Changes at the interface between a nanobody and a Yersinia 3'-5' exonuclease

The target was a 3'-5' exonuclease from Yersinia, an enzyme of the kind that removes nucleotides from the 3' end of a nucleic acid strand; the sequence used may be a single domain of it. Everything said here about structure and binding, including how each mutant fared, was computed from predicted structures, and nothing was measured. The binder was a nanobody, and both chains are numbered sequentially from their first residue, not by an antibody numbering scheme.

Target sequence: MNNLMIDIETLSQQQNAAIATIAAAFFDPTSGEVGAKFYARLDWEEDIKKGGHFSPNTIKWWLRQSSEARAEIVTDNNEHTCVALTDFYDFIIKHKPENFPLYVWAKSPSFDLAIIREAFVRYSISTAVVWKYWDERDVRTVEAIGKMLGILPRAKAKPTHHAMNDVHDQILAVSSVITRINSEFNLPPFGYEEETK

Starting nanobody sequence: QVQLVESGGGLVQAGGSLRLSCAASGFTSSYNSMHWYRQAPGKEREWVAAIQFDKGGAHYADSVKGRFTISRDNAKNTVYLQMNSLKPEDTAVYYCNVPDKSEDYSQTMYWGQGTQVTVSS

Here is the predicted structure of the unmutated complex.
């Protein structure tokens, strides 16, 4: 599998936002099959000390969420952000295909992936080895195409603001659209490329 | 039955050196990093250093950077913390830690029993 879905929860909407959770899963966009998964709760107080941004508006937003949602970001069961980011880097390297590009998906890359890239810089972890910016993929773009074609995914279970549930929902949305497009146009699986030797 | 066993703590004068060891055993899933934390009396536990077993290298808290070196002996599943130029502020119980993320993406933090480091002035 060479496609990775990522979702994060944060304390700000800025590119240098402190990260509260990271969820990710490898998947096949042509079947919706889910592979290796990653989830971490981060010590965002330590991330703020390292230069992660928090905003009063985002804090107020969290205060208005359900107690279940807040419990995912206010917990003693979290990791130091440097630890969690190194583990996330190792997870990607371990499961990344050796001779194929890694495609990385988010809803939106300009939020989730940009914030992760800034966090890797903040902690001196290079993203250049992991994925290229032109290999980033946008769930919102695929959803917009799916709406245009009448392939809208059904409503999902009520959000709990658990980032892994959002990862599963995004995989389902993307794979539903791609599977339907492949069926209608007799196309090869999306994200598949012939290996050149 | 995961086990993390720290050793190498002791009493040292300021400016001295110590080398801590953490031996890991009993892991059934692969793990790719090992970490050192410390806790001084009356203070919160703080992260000190980490080593990634693959390409990620070594990472340090700002308070120890340039003085401490983390390293690994792959053959023995052992991680070391070489502590040089020790200061009284380095006095703490030092813990090794392995984050373990299973196939079901559960997160478990394994801790050793700790080893005391005391730096006298």
């Amino acid at each position: 599998m060479n496609n990775l879905m990522i979702d994060i929860e944060t304390l700000s909407q800025q590119q240098n936002a402190a990260i509260a959770t990271i969820a990710a899963a490898f998947f096949d966009p042509t079947s919706g099959e889910v592979g290796a998964k990653f989830y971490a709760r981060l010590d965002w107080e330590e991330d703020i000390k390292k230069g992660g941004h928090f905003s009063p508006n985002t804090i107020k937003w969290w205060l208005r969420q359900s107690s279940e949602a807040r419990a995912e970001i206010v917990t003693d069961n979290n990791e130091h952000t440097c630890v969690a980011l190194t583990d996330f880097y190792d997870f990607i390297i371990k499961h990344k295909p050796e001779n194929f590009p890694l495609y990385v998906w988010a809803k939106s890359p300009s939020f989730d992936l940009a914030i992760i890239r800034e966090a890797f810089v903040r902690y001196s972890i290079s993203t250049a080895v992991v994925w290229k910016y032109w290999d980033e993929r946008d769930v919102r773009t695929v959803e917009a195409i799916g709406k245009m074609l009448g392939i809208l995914p059904r409503a999902k279970a009520k959000p709990t603001h658990h980032a892994m549930n959002d990862v599963h929902d995004q995989i389902l949305a993307v794979s539903s659209v791609i599977t339907r497009i492949n069926s209608e146009f007799n196309l090869p699986p999306f994200g598949y490329e012939e290996e050149t030797k | 039955q995961v086990q993390l066993v720290e050793s190498g703590g002791g009493l040292v004068q300021a400016g001295g050196s110590l080398r801590l060891s953490c031996a890991a055993s009993g892991f059934t899933s692969s793990y790719n990093s090992m970490h050192w934390y410390r806790q001084a009396p009356g203070k919160e536990r703080e992260w000190v250093a980490a080593i990634q077993f693959d390409k990620g290298g070594a990472h340090y808290a700002d308070s120890v950077k340039g003085r401490f070196t983390i390293s690994r002996d792959n053959a023995k599943n052992t991680v070391y913390l070489q502590m040089n130029s020790l200061k009284p502020e380095d006095t703490a119980v030092y813990y090794c830690n392995v984050p373990d993320k299973s196939e079901d993406y559960s997160q478990t933090m394994y801790w050793g029993q700790g080893t005391q480091v005391t730096v006298s002035s």

The site on the target combined a strand, a helix and some loops. The strand ran from K37 through F38, Y39 and A40 to R41, offering positive charge at both ends and an aromatic stretch between them. The helical part included C82, V83, A84, T86, D87 and D90, with K94 further along; it presented a small greasy patch around V83 and acidic side chains at D87 and D90. The loop residues N77, N78, E79 and H80 lay between these two elements in sequence, and Y123, S124, H162 and M164 came from elsewhere in the chain. In the starting model, the nanobody's H35 and W47 lay against V83, its CDR2 residues Q52 and H59 met the helix, and its CDR3 residues K101 and Y105 reached the strand.

The first mutant carried K101R. K101, in CDR3, rested against F38 of the target and formed salt bridges with E79 and D87. The change kept the positive charge but gave it a larger, flatter head. Predicted affinity was much higher, and K101R was carried forward as the running best. R101 kept the same partners as the lysine, while Q107 of the binder gained contact with A40 and a hydrogen bond to R41. Some CDR2 contacts were lost, including the bond from Q52 to D90. The contact list alone does not account for so large a gain, though arginine's broader charged group may have suited a place between two acids.

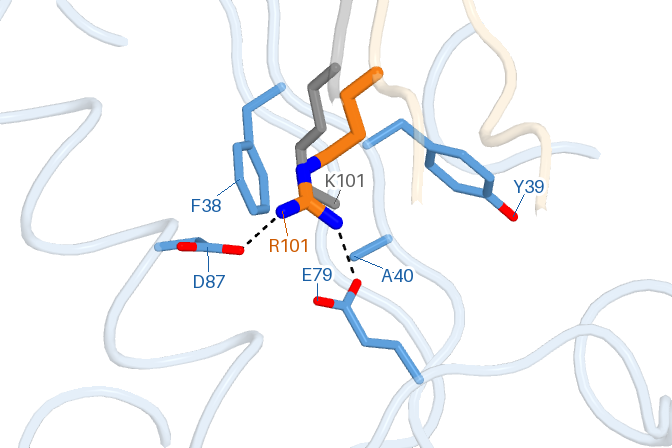
Close-up of K101R, with the old side chain in gray, the new one in orange and the target's F38, Y39, A40, E79 and D87 in blue. These views use one predicted model apiece and draw its polar contacts as dashes; the text counts only contacts that most of the models share.

The second mutant combined Q52N + G57R + S106Y. In the running best, Q52 lay against V83 and T86 and hydrogen-bonded to D87. G57, also in CDR2, had no steady contact with the target, and S106 in CDR3 met Y39 only slightly. The three changes together were predicted to be advantageous, and all three were kept. N52 held the bond to D87 but gave up the contacts with V83 and T86, which W47 and H59 of the binder respectively took up. R57 formed a new salt bridge with D90, while Y106 did no more at Y39 than the serine had. The new pairing of opposite charges at D90 was a plausible source of the gain, but the changes were not separated, so none can be credited alone.

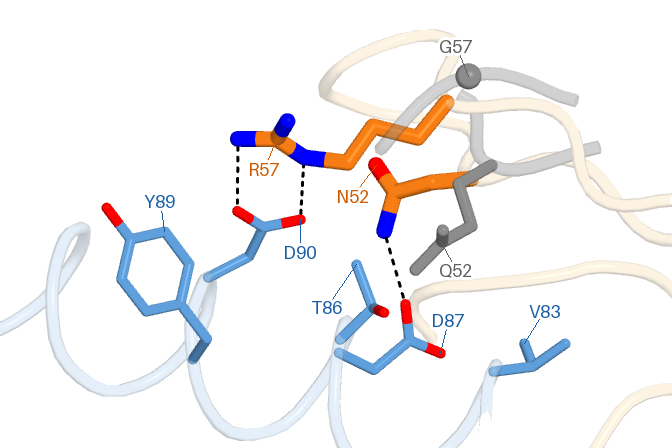
Close-up of Q52N and G57R, with V83, T86, D87, Y89 and D90 of the target.

Next came Y105G, a single change in CDR3. Y105 had rested its ring against M164 and H168 of the target, and glycine removed that side chain entirely. The mutant was predicted to bind more tightly than the running best and replaced it. G105 now shared a backbone-to-backbone hydrogen bond with Y39, the neighboring Y106 moved into contact with M164, and Q107 regained its hydrogen bond to R41. Losing the bulky ring probably let this part of the loop settle closer to the strand, at the cost of R57's packing against D90.

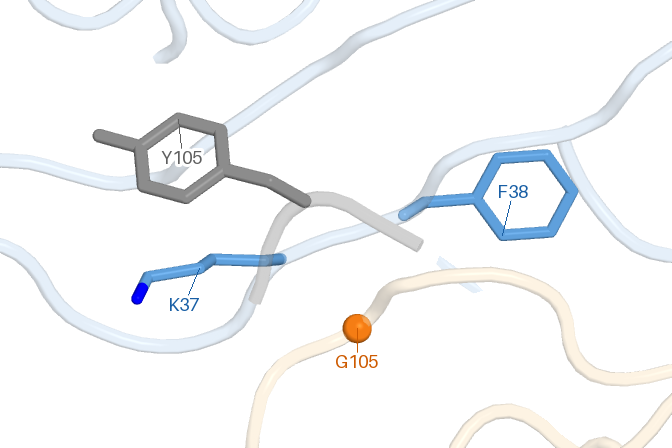
Close-up of Y105G, the old binder laid onto the new pose, with K37 and F38 of the target.

The next mutant, R101L, returned to the position of the first change. In the running best, R101 lay along F38, used its side chain to hydrogen-bond to the backbone of Y39, and formed a salt bridge with E79. Leucine is similar in reach to part of that side chain but has no charge. Predicted affinity was much lower, and the running best stood. L101 made greasy contact with K37, F38 and Y39, and the binder's S33 and H35 turned to hydrogen-bond with E79. This did not make up the difference, which suggests that E79 needed a positive partner more than the strand needed extra greasy contact.

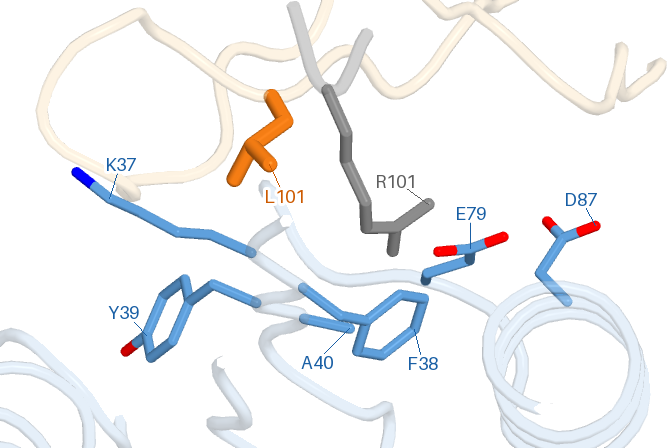
Close-up of R101L, with K37, F38, Y39, A40, E79 and D87 of the target.

M109E was then tried near the end of CDR3, where M109 lay against N77 of the target. The change swapped a flexible, greasy side chain for an acidic one. The modelled interaction became weaker, and the change was dropped. E109 still touched N77, but the whole pose shifted. D100 of the binder gained a salt bridge with R41, while R101 lost its bond to the backbone of Y39, G105 lost its backbone pairing there, and Y106 left M164. The likelier cost lay in these losses along the strand, since the contact at N77 itself survived.

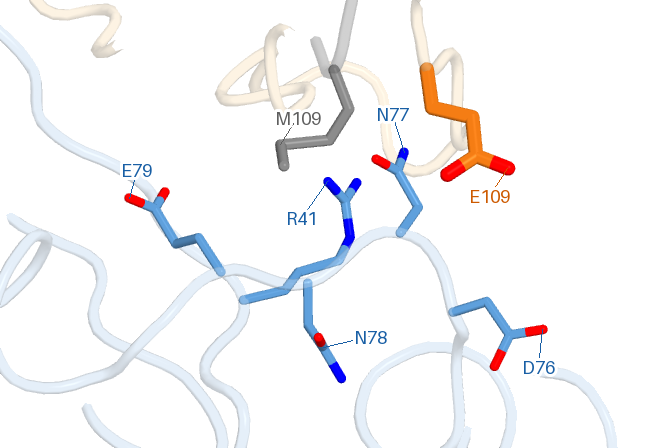
Close-up of M109E, with R41, D76, N77, N78 and E79 of the target.

The same change came back in company as G105Y + Y106W + M109E. Against the unchanged running best, G105 supplied the backbone pairing with Y39, Y106 lay against H162 and M164, and M109 touched N77. The combination was predicted to be severely damaging and was not kept. Neither Y105 nor W106 found a steady contact. E109 did better locally, adding a side-chain hydrogen bond to the backbone of N78, and R101 gained a salt bridge with D87, but the pose shifted again and Q107 lost its contacts with Y39 and A40. M109E alone had cost less, so the two larger aromatic residues probably added to the harm, perhaps through their bulk. Their separate shares cannot be told apart.

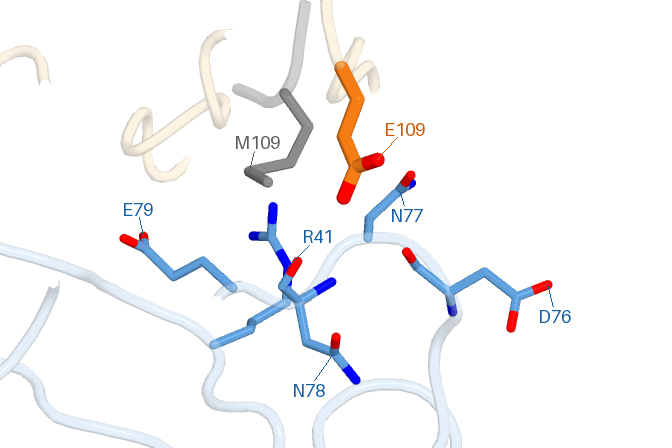
Close-up of M109E in the mutant G105Y + Y106W + M109E, with R41, D76, N77, N78 and E79 of the target.

E103D + Q107S was tested next. E103 had no steady contact with the target, but Q107 was one of the busiest residues in CDR3. It lay against Y39, A40 and R41, its backbone hydrogen-bonded to R41, and its side chain bonded to the backbone of R41 and to the side chains of R41 and E79. This mutant was predicted to bind more weakly, and the running best was retained. D103 made only slight contact with K37, and S107 kept just the bond to E79. Serine is probably too short to replace glutamine's many contacts, although the paired change at 103 leaves some doubt.

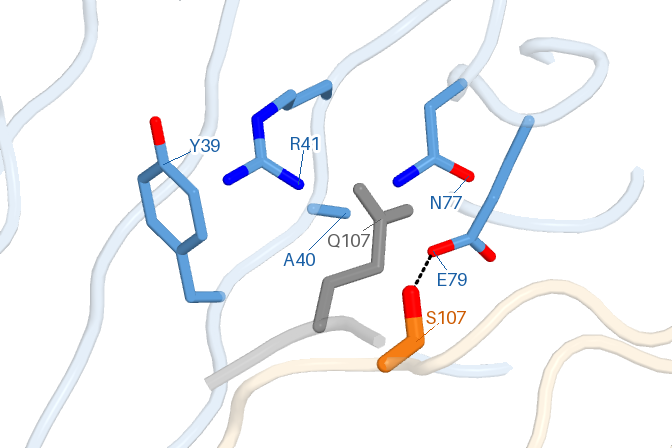
Close-up of Q107S, with Y39, A40, R41, N77 and E79 of the target.

Y31I + K55S changed one residue in CDR1 and one in CDR2. Y31 did not touch the target steadily, while K55 lay against D90. The pair brought a predicted gain, and both changes entered the running best. I31 still made no steady contact. S55 formed hydrogen bonds to D90 through both its backbone and its side chain. Elsewhere, R57 settled against T86, R101 recovered its salt bridge with D87, and D104 met K37, while G105 lost its backbone pairing with Y39 and Y106 lost M164. The small, polar serine may have suited D90 well, but the effect of Y31I was not isolated.

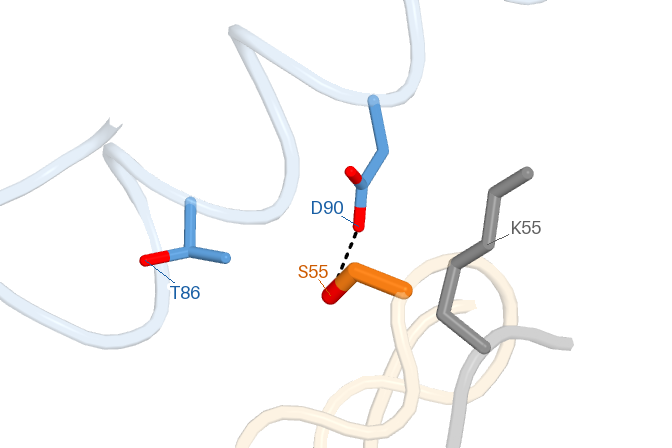
Close-up of K55S, with T86 and D90 of the target.

The next mutant, N52L + R57H + G105L, altered three positions already changed. N52 now hydrogen-bonded through its side chain to the backbone of V83 and to D87, and lay against T86. R57 contacted T86, with a hydrogen bond as well, and its side chain bonded to the backbone of Y123. G105 offered a backbone bond to H162. Predicted affinity was lower, and none of the changes was kept. L52 lay against V83, T86 and D87 but could no longer hydrogen-bond through its side chain. H57 made only a slight contact with T86, while L105 kept the bond to H162 and added contact with M164. The loss of polar partners in CDR2 was the more probable cause, though the three changes were not tested apart.

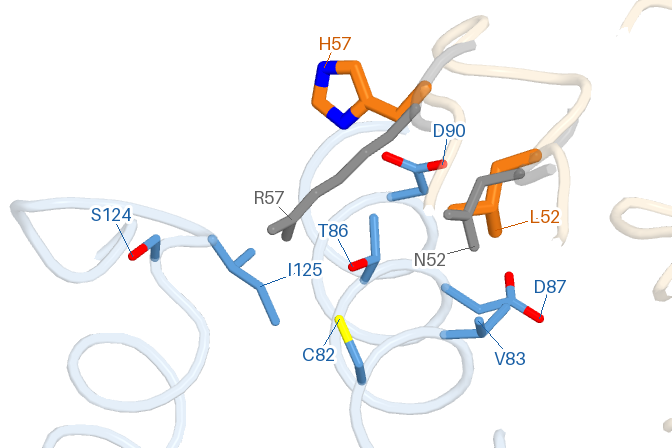
Close-up of N52L and R57H, with C82, V83, T86, D87, D90, S124 and I125 of the target.

P99S + R101D + Y106F followed, all in CDR3. P99 lay against E79, and Y106 made slight contact with Y39. R101 now touched F38 and D87, bonded to the backbone of Y39, and formed salt bridges with both E79 and D87. The modelled interaction weakened greatly, and the running best stayed in place. S99 gained a hydrogen bond to E79, and F106 found good contact with Y39, H162 and M164, yet D101 had no steady contact at all. Putting a negative charge where two acids had been paired with a positive one very likely hurt, in keeping with the result for R101L, though three changes were made at once.

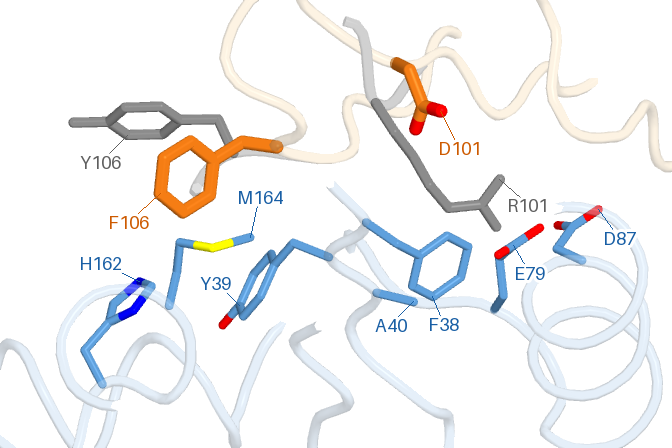
Close-up of R101D and Y106F, with F38, Y39, A40, E79, D87, H162 and M164 of the target.

A50T was a single, modest-looking change at the start of CDR2, where the small side chain of A50 lay against V83. It was predicted to be strongly damaging and was rejected. T50 made only slight contact with V83 and T86. Around it, N52 lost its bonds to the backbone of V83 and to D87, picking up D90 instead, and D54 came away from D90. Threonine is larger and more polar than alanine, and there was probably little room for it against this greasy patch.

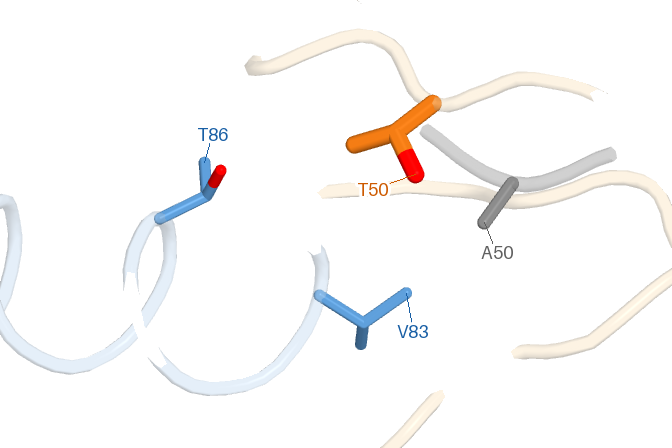
Close-up of A50T, with V83 and T86 of the target.

S55R + R57I in effect moved the arginine from one CDR2 position to another. S55 held D90 by its two hydrogen bonds, and R57 held T86 and the backbone of Y123. The exchange was predicted to weaken binding, and the running best was left as it was. R55 did form a salt bridge with D90 and lay against Y89, but I57 made only slight contact with T86. N52 also lost its bond to the backbone of V83, and D104 lost K37. Isoleucine could not replace the hydrogen bonds of R57's side chain, which may explain part of the loss; the share due to S55R is unknown.

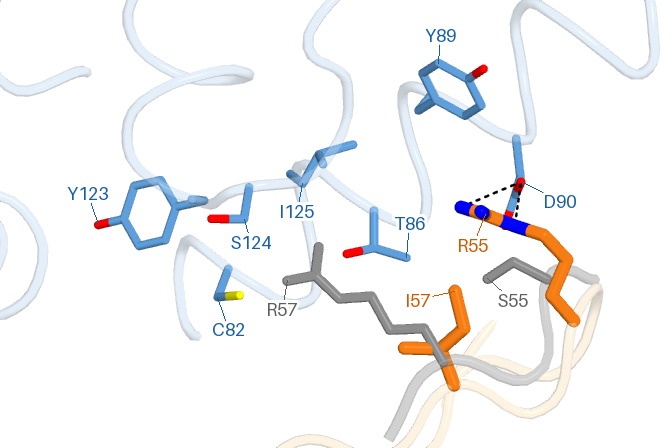
Close-up of S55R and R57I, with C82, T86, Y89, D90, Y123, S124 and I125 of the target.

N32S tested CDR1, where N32 lay against D87. The predicted affinity was essentially unchanged, so the running best was not replaced. S32 formed a hydrogen bond to D87 in place of the asparagine's looser contact. Both residues are small and polar, and either seemed acceptable here.

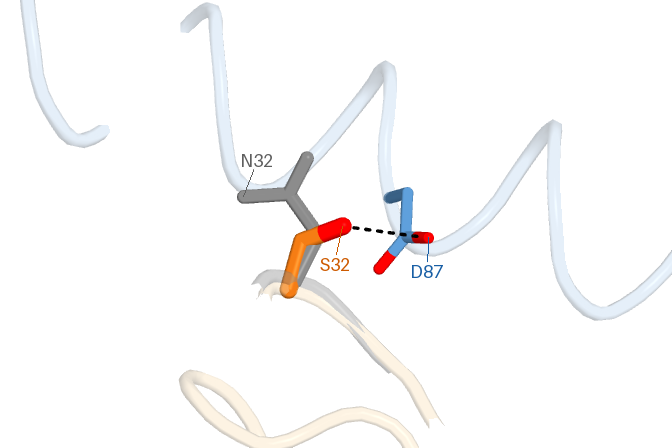
Close-up of N32S, with D87 of the target.

In D104Q, the altered residue was a CDR3 aspartate that touched K37 and formed a salt bridge with it. This change, too, was predicted to be tolerated, with no clear difference from the running best, which was kept. Q104 made only slight contact with K37. The salt bridge therefore appeared to contribute little, despite its sensible pairing of charges.

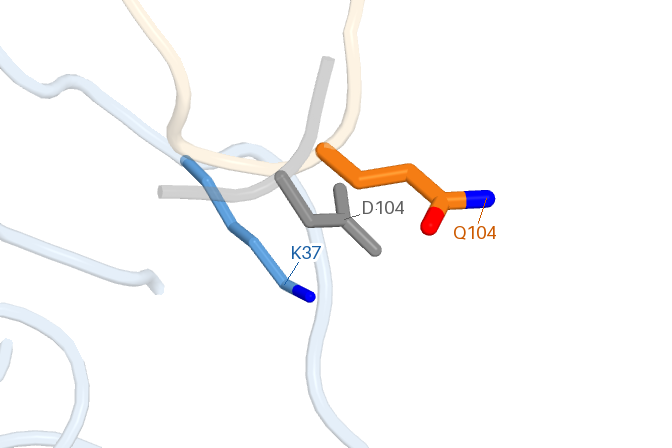
Close-up of D104Q, with K37 of the target.

N52Q + R101K put back two side chains from the starting nanobody. N52 held the backbone of V83, T86 and D87, and R101 held F38, the backbone of Y39, E79 and D87. The mutant was predicted to bind more weakly and was set aside. Q52 kept its bond to D87 and its contact with T86 but lost the bond to the backbone of V83. K101 retained both salt bridges, yet gave up F38 and the backbone of Y39 for contact with A40. Charge alone therefore seemed not to be the whole of arginine's value, although the change at 52 may have shared in the loss.

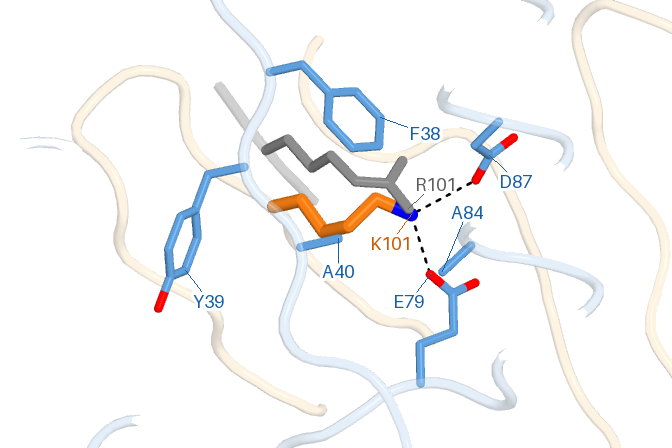
Close-up of R101K, with F38, Y39, A40, E79, A84 and D87 of the target.

Q107F tested the busy glutamine by itself. Q107 touched A40, R41 and E79 and hydrogen-bonded to R41 through its backbone and side chain, and to E79 through its side chain. Phenylalanine brought a predicted loss, and the glutamine was retained. F107 lay against Y39, R41 and E79, but every one of those hydrogen bonds was gone. An aromatic ring could cover the strand but could not satisfy its polar neighbors.

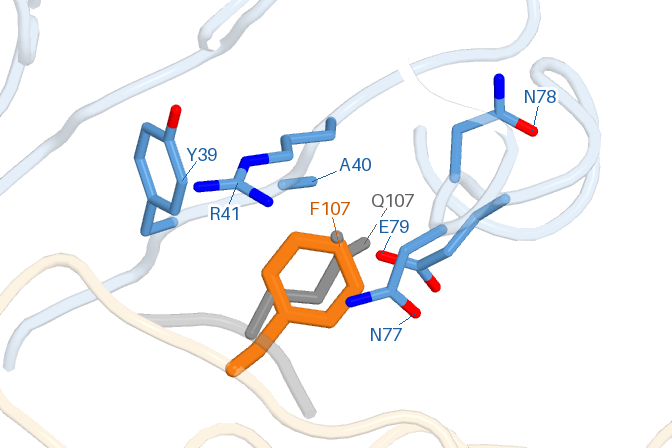
Close-up of Q107F, with Y39, A40, R41, N77, N78 and E79 of the target.

R101F put an aromatic ring in place of R101, which still held F38, the backbone of Y39, E79 and D87. Predicted affinity was again lower, and the running best stood. F101 lay against F38 and Y39, and S33 and H35 formed hydrogen bonds with E79, but both salt bridges were lost, as was the bond from Q107 to R41. As with leucine, greasy contact did not appear to replace the positive charge.

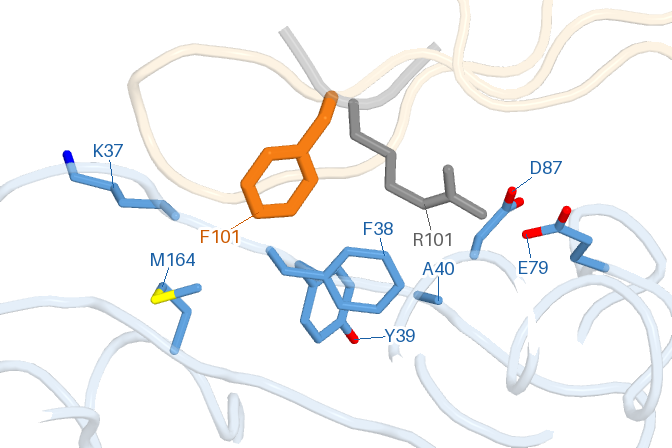
Close-up of R101F, with K37, F38, Y39, A40, E79, D87 and M164 of the target.

The overall best was therefore the mutant that had added Y31I + K55S to the earlier gains. Relative to the starting nanobody it carried Y31I + Q52N + K55S + G57R + K101R + Y105G + S106Y, and its predicted affinity was far higher.

Final nanobody sequence: QVQLVESGGGLVQAGGSLRLSCAASGFTSSINSMHWYRQAPGKEREWVAAINFDSGRAHYADSVKGRFTISRDNAKNTVYLQMNSLKPEDTAVYYCNVPDRSEDGYQTMYWGQGTQVTVSS

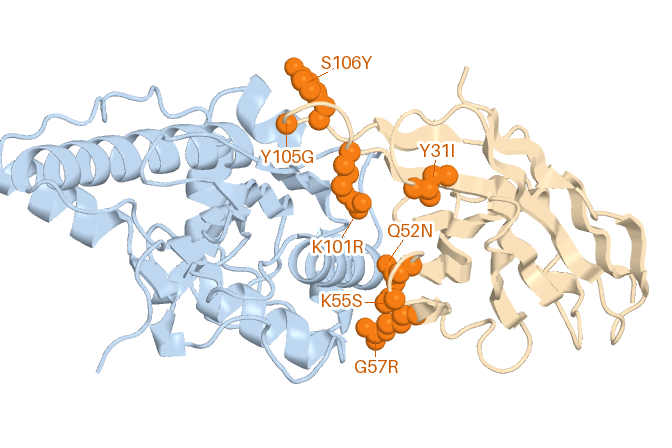
The whole final complex, with the target in pale blue, the binder in pale orange and the side chains that differ from the start as orange spheres.

Taken together, the predictions favored a binder that met this target's acids and strand with precise polar contacts. The clearest requirement was arginine at 101, facing E79 and D87 and running along F38 to the backbone of Y39. Lysine was weaker at the start, leucine and phenylalanine each lost affinity alone, and aspartate fared badly in company. Position 107 favored glutamine, which bonded to R41 and E79; phenylalanine was worse alone, and serine was worse in a pair. Position 50 favored a side chain as small as alanine against V83, and position 109 favored methionine over an acid.

Other lessons are less certain. Glycine at 105 beat tyrosine directly, while the returns to larger residues there were tested only in combinations. Asparagine at 52, serine at 55 and arginine at 57 belonged to the favored CDR2 arrangement around V83, T86, D87, D90 and Y123, but none was tested alone. Position 106 remained unresolved for the same reason. Positions 32 and 104 appeared tolerant of small or uncharged polar residues. What the predictions advised against was trading the charge at 101 or the hydrogen bonds at 107 for greasy surface, placing an acid at 101 or 109, and adding bulk at 50.